The target is a hemerythrin-like metal-binding protein from Candidatus Sulfopaludibacter sp. SbA4.

Target sequence: MITETEKHVIFPWRDAYSVGMPEIDNQHKGLIRLINELQSAMMEGNGKNVLAGIMDDLVRYTESHFAFEEAMMRKRGYSQLAAHSAEHKRLTGQVCELRDKFRGGKVTISMEVMKFLKDWLADHILNRDQAYAKELNGR

Starting nanobody, numbered sequentially along the chain: EVQLVESGGGLVQAGGSLRLSCVASGITLGYTTHAWYRQPPGNERDWVATIKYEKTTYADSVKGRFTVSRDNAKNTLYLQMNSLEPEDTATYYCWDYIYEIWGQGTLVTVSS

Folding the sequences together gives this model.
Amino acid sequence: MITETEKHVIFPWRDAYSVGMPEIDNQHKGLIRLINELQSAMMEGNGKNVLAGIMDDLVRYTESHFAFEEAMMRKRGYSQLAAHSAEHKRLTGQVCELRDKFRGGKVTISMEVMKFLKDWLADHILNRDQAYAKELNGR
Amino acid sequence: EVQLVESGGGLVQAGGSLRLSCVASGITLGYTTHAWYRQPPGNERDWVATIKYEKTTYADSVKGRFTVSRDNAKNTLYLQMNSLEPEDTATYYCWDYIYEIWGQGTLVTVSS
């Protein structure tokens, strides 16, 4: 049985994260699951190859999700798309740099890294994504 | 665009073996949690096995007979089923935890 064996996760879903768009909410939940899986893998003592693989998954998922969001924002005429896209580039750069530093042995996956990843995603959802939700859902 | 496609099901005699495949497209399976479930005719979908990073777990009814594995080079999840019993007759589904998506299933029929 698939269980919720990771009951003590750093990044639980909160209703406040919803942007009122089910497909985007599901993708945000997917990113949260990836971050929690990285935490679980670290806490369970998995080696560098496993942790690097999950970091690769996180980078790949982030790029796909941001592309999906930007396509949605473009199609619906979101007024701040350019600024939002610039923020996506900055966030993607941060997670890519982290993955590369980890693979290069310059950083370890620690609870500080996990808190950074949680804040990195949660702050974007609560601030930037809520802004497009407010504008687009009000239409 | 994200899909899981199962294959390898069919009719097999009791005591036989069968290997199911689940090919992912639009995503990389990677190291995150994936699982096999099965739905016997007229019944609910039951958990069979999970692979999480390099760790595997199994339902009691299949432990010792079934092995889940993942080949990231082929982006494929496998279920090796040995010592099959008629009670293993079901449609088998693979499942991805991150996207919460299912494949369409592959039917396994185990005859007496």

Every structure here is computed, and every verdict on binding comes from a prediction rather than a measurement.

## Tyrosine at 100

Is it true that E100Y would leave binding to the target unaffected? Yes, the prediction is essentially unchanged. E100, in the binder's CDR3, lies against target R33 and forms a salt bridge with it. Tyrosine gives up the charge pair but stays against R33 and also reaches target E4, which may compensate. The parent sequence keeps E100.

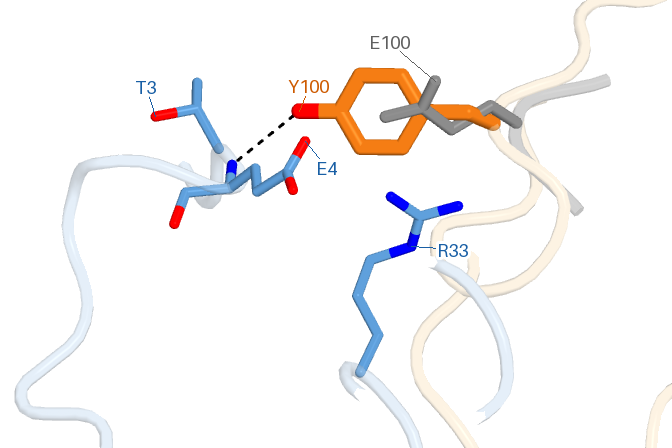
E100Y near target T3, E4 and R33, with the old side chain in gray, the new one in orange and target residues in blue. Only one of the repeated predictions is pictured each time, with dashes for its possible hydrogen bonds; the text goes by what most predictions agree on, which may be fewer bonds.

## Tyrosine at 52

What does K52Y do to the strength of the complex? It is predicted to weaken it. K52, in CDR2, forms a salt bridge with target E44, whereas the neutral ring only grazes that residue. Binder I98 also loses touch with target Y61. The lost charge pair is a likely cause, and K52 stays.

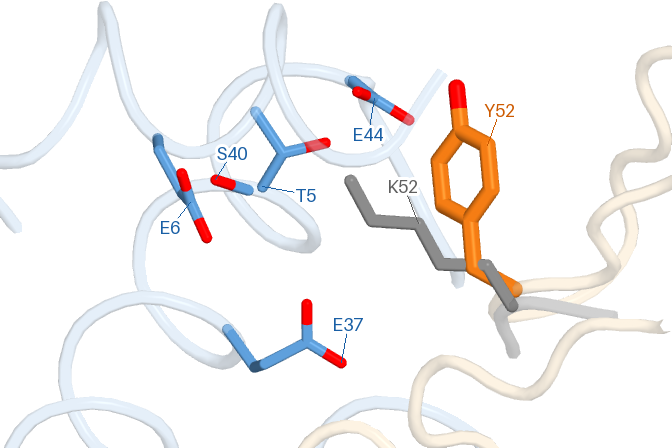
K52Y with target T5, E6, E37, S40 and E44.

## Methionine at 31

How should Y31M affect complex formation? Binding is predicted to be strongly disfavoured. Y31, in CDR1, rests against target V50 and G53, and its backbone hydrogen-bonds to target D57. With methionine, the candidate has no reliable placement on the target, so its contacts can't be read. A flexible chain may be a poor substitute for a flat ring here. Y31 is retained.

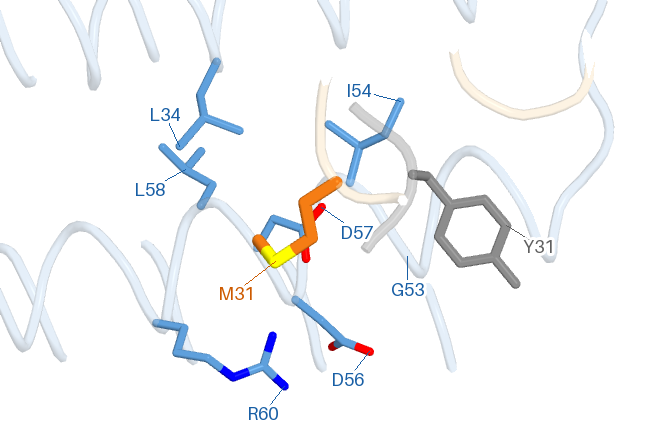
Y31M laid onto the earlier design's pose, near target L34, G53, I54, D57 and R60.

## Histidine at 53

Would Y53H leave binding as it is? No, predicted binding rises. In CDR2, Y53 hydrogen-bonds to the backbone of target E37 and A41 and lies against both, along with V50 and I54. The smaller histidine keeps the E37 backbone bond, adds hydrogen bonds to the E37 and E44 side chains, and nestles against S40, A41 and V50. Binder K52 also gains a hydrogen bond to target S40.

A compact ring with two nitrogens plausibly suits this acidic stretch of helix. The gain comes even though binder T28 loses its packing with target R60, and binder Y31 its contacts with G53 and D57. Y53H enters the parent sequence.

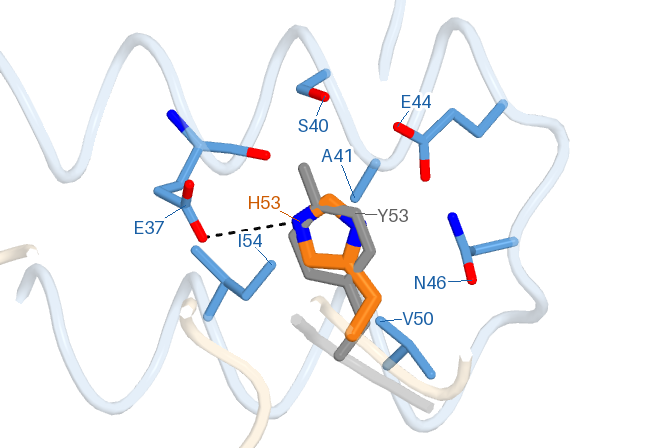
Y53H among target E37, S40, A41, E44, V50 and I54.

## Lysine at 100

What does E100K do to the complex? It weakens it sharply in the prediction. The glutamate's salt bridge to target R33 is no longer possible, and the candidate finds no dependable binding position. Since neutral tyrosine is tolerated here, repulsion between lysine and R33 is a likelier explanation than the missing bridge alone. E100 remains.

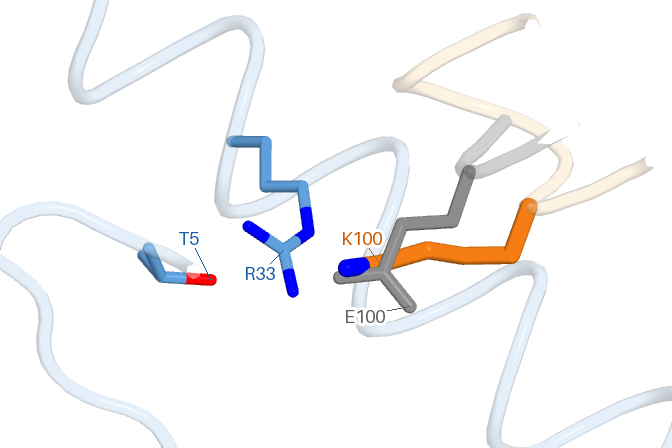
E100K with target T5 and R33.

## Methionine at 97

What is the outlook for complex formation with Y97M? It is predicted to be much less favourable. In the parent sequence, this CDR3 tyrosine spans target T5, R33 and E37, with a backbone hydrogen bond to R33. Methionine keeps only the E37 contact.

Binder T32 also loses its packing with E37, and binder T33 its backbone bond to it, although Y31 regains target G53. The broad ring seems to help seat both loops against the helix, and Y97 is kept.

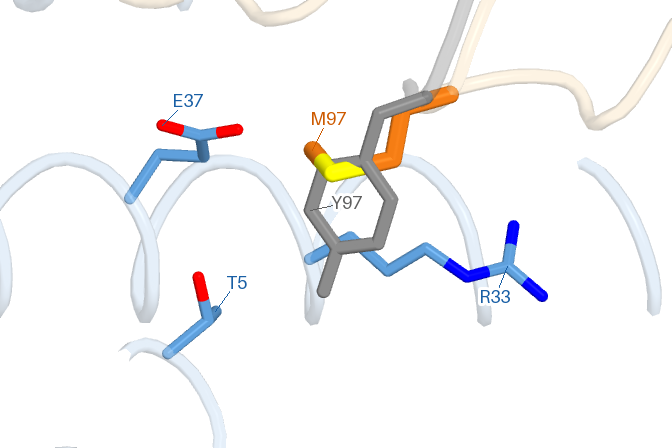
Y97M with target T5, R33 and E37.

## Isoleucine at 99

Is it true that Y99I makes no difference to binding? Essentially yes, according to the prediction. Y99, in CDR3, leans on target Y61, while the shorter isoleucine leaves Y61 and only brushes R33. The contact between the two tyrosines appears dispensable. The parent sequence is unchanged.

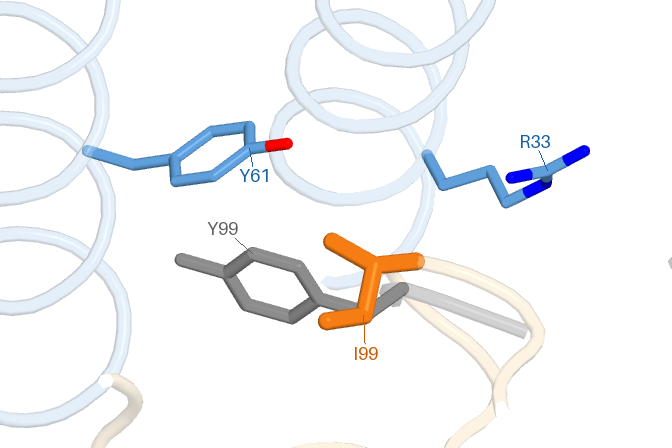
Y99I with target R33 and Y61.

## Methionine at 52

How does K52M change the strength of the complex? Predicted binding weakens. The binder's lysine now has both a hydrogen bond to target S40 and a salt bridge to E44. Methionine is similar in length but lacks the charged tip, and it merely skims E37, S40 and E44. A new hydrogen bond from framework Y37 to the backbone of target M1 doesn't make up the difference. As with tyrosine, losing the amino group seems to be the cost, so K52 stays.

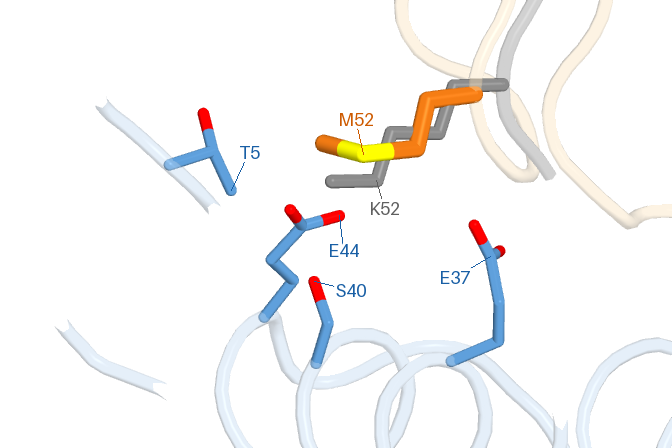
K52M with target T5, E37, S40 and E44.

## Arginine at 99

What should Y99R mean for complex formation? Binding is predicted to be favoured. Arginine lies against target Y61 just as tyrosine does, and elsewhere binder T32 loses its contact with target E37, so the contacts don't explain the gain. Arginine's flat, positive end can interact well with an aromatic ring, and target D57 is nearby, but any benefit from either is an inference. Y99R joins Y53H in the parent sequence.

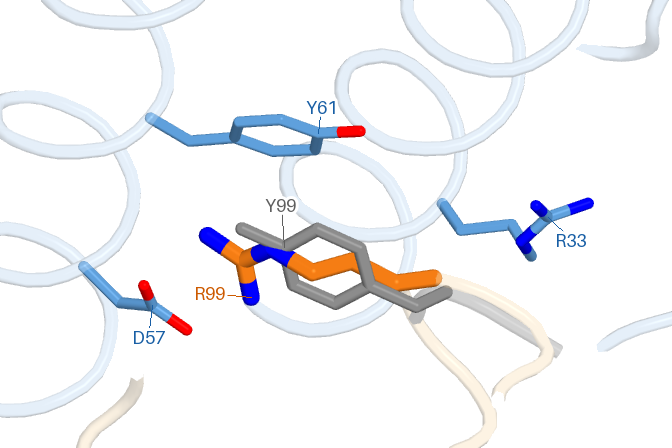
Y99R with target R33, D57 and Y61.

## Leucine at 31

Would binding be unaffected by Y31L? No, it is predicted to fall steeply. Binder Y31 now rests only on target V50, and leucine does the same, so the contacts give no reason for the drop. Together with the methionine result, this suggests that being hydrophobic isn't enough at this position. Y31 stays.

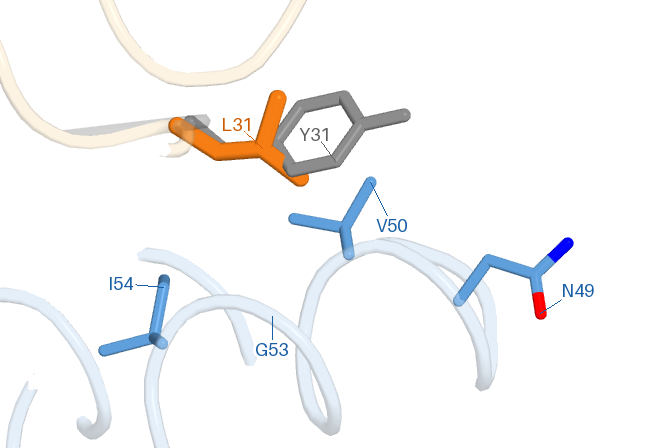
Y31L with target N49, V50, G53 and I54.

## Tyrosine at 98

What does I98Y do to the strength of the complex? It greatly weakens the modelled interaction. I98, in CDR3, fits among target G30, R33, L34 and Y61, and its backbone hydrogen-bonds to R33. The tyrosine candidate can't be placed with confidence. The hollow beside the target's glycine probably suits a compact, branched side chain and has too little room for a long ring. I98 is retained.

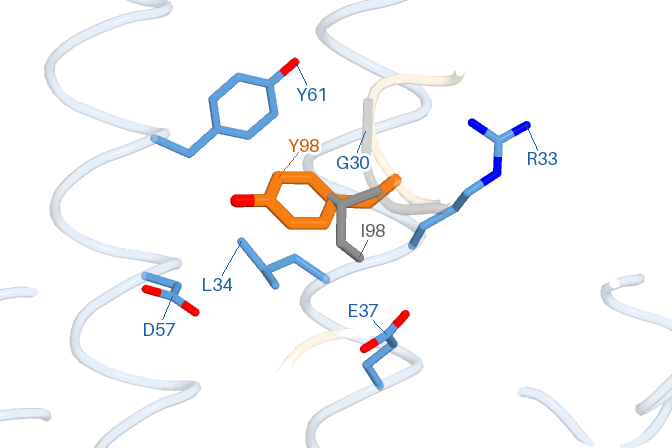
I98Y among target G30, R33, L34, E37, D57 and Y61.

## Threonine at 35

How is complex formation expected to respond to A35T? It is predicted to be largely unaffected. A35, at the end of CDR1, only just reaches target I2, and threonine makes no lasting contact with the target. Binder I98 picks up a contact with target E37, to no evident benefit. The position looks peripheral, and the parent sequence keeps alanine.

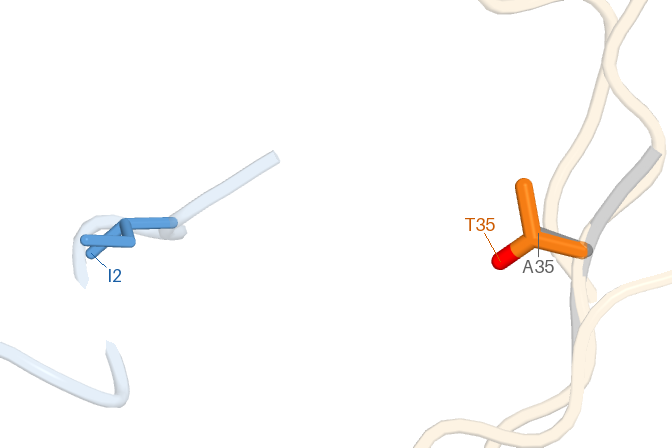
A35T with target I2.

## Phenylalanine at 31

Is it true that Y31F would leave binding unaffected? Yes, the prediction hardly moves. Phenylalanine keeps tyrosine's contact with target V50 and adds N49. Elsewhere, binder I98 gains target E37 while binder Y97 loses target E6. The hydroxyl appears unnecessary, which points to the ring as the useful part. The replacement is not carried forward.

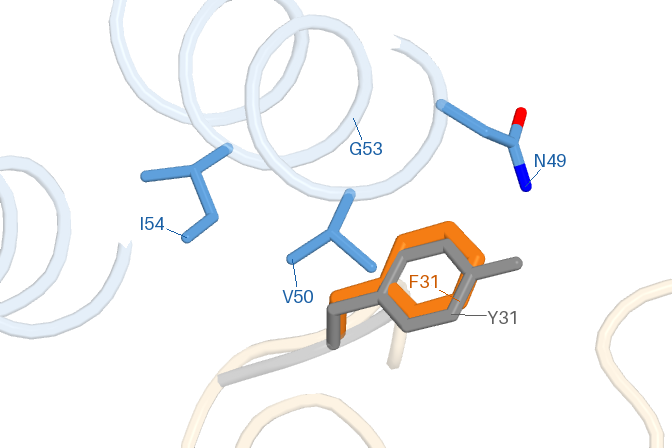
Y31F with target N49, V50, G53 and I54.

## Methionine at 99

What happens to the strength of the complex with R99M? Predicted binding drops a long way. Both binder side chains lie against target Y61, so again the contacts don't account for the result. Losing the positive charge may contribute, but that probably isn't the whole story, since tyrosine is also neutral and trails arginine by less. R99 stays.

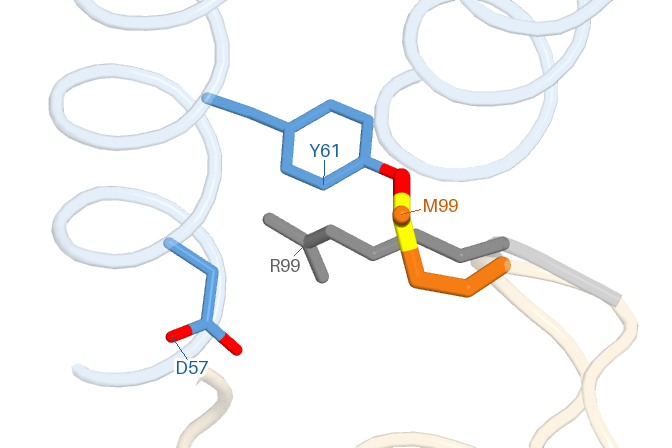
R99M with target D57 and Y61.

## Tryptophan at 31

What does Y31W imply for complex formation? Little change is predicted. The larger ring rests on target V50 as tyrosine does, while binder Y97 loses its contact with target E6. Three aromatic residues perform alike here and two aliphatic ones do much worse, suggesting that a flat ring matters more than its exact size. Y31 remains in the parent sequence.

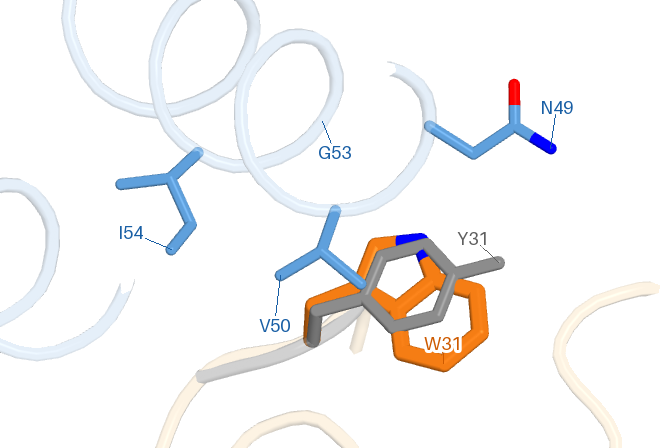
Y31W with target N49, V50, G53 and I54.

## Phenylalanine at 28

Would T28F leave binding where it is? Yes, it is predicted to stay about the same. T28, in CDR1, makes only glancing contact with target R60, and phenylalanine settles against it more fully. Extra contact with a flexible arginine at the rim apparently adds little. T28 is kept.

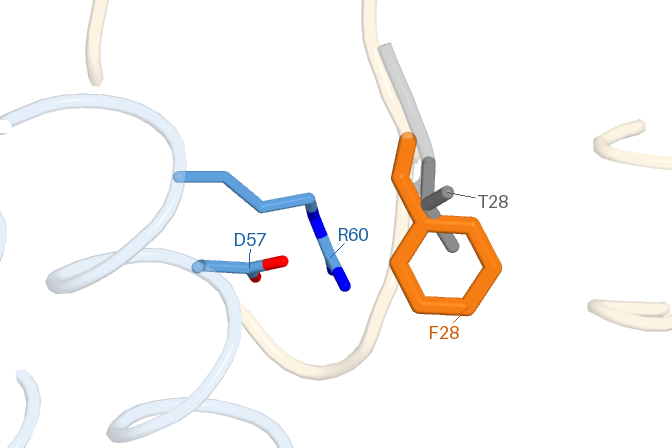
T28F with target D57 and R60.

## What this target wants

The best design overall is Y53H/Y99R. It has a confidently modelled interface and is predicted to bind far better than the starting nanobody.

Final sequence: EVQLVESGGGLVQAGGSLRLSCVASGITLGYTTHAWYRQPPGNERDWVATIKHEKTTYADSVKGRFTVSRDNAKNTLYLQMNSLEPEDTATYYCWDYIREIWGQGTLVTVSS

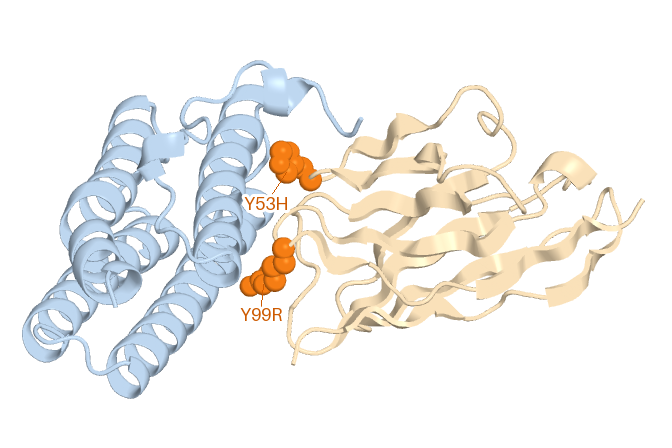
The final complex, with the target in pale blue, the binder in pale orange and the side chains that differ from the start as orange spheres.

The predictions favor a binder that grips the target helix running from G30 to E44, with support from V50 and Y61. At the acidic end, they favor histidine at binder position 53, bonding to target E44 and the E37 backbone. They also favor lysine at 52, which in the final model bonds to target S40 and touches T5, though its earlier salt bridge is no longer seen. Binder T33 adds hydrogen bonds to target E37, but no candidate replaces it.

In CDR3, the predictions favor a broad tyrosine at 97 across target R33 and E37, a compact isoleucine at 98 beside G30 and L34, and arginine at 99 against Y61. Binder position 100 faces target R33 and accepts glutamate or tyrosine. In CDR1, position 31 does best with an aromatic ring over target V50.

The choices to avoid, on these predictions, are methionine or leucine at 31, uncharged replacements at 52, methionine at 97 or 99, a bulky ring at 98 and a positive charge at 100. The replacements tried at the peripheral positions 28 and 35 make little difference.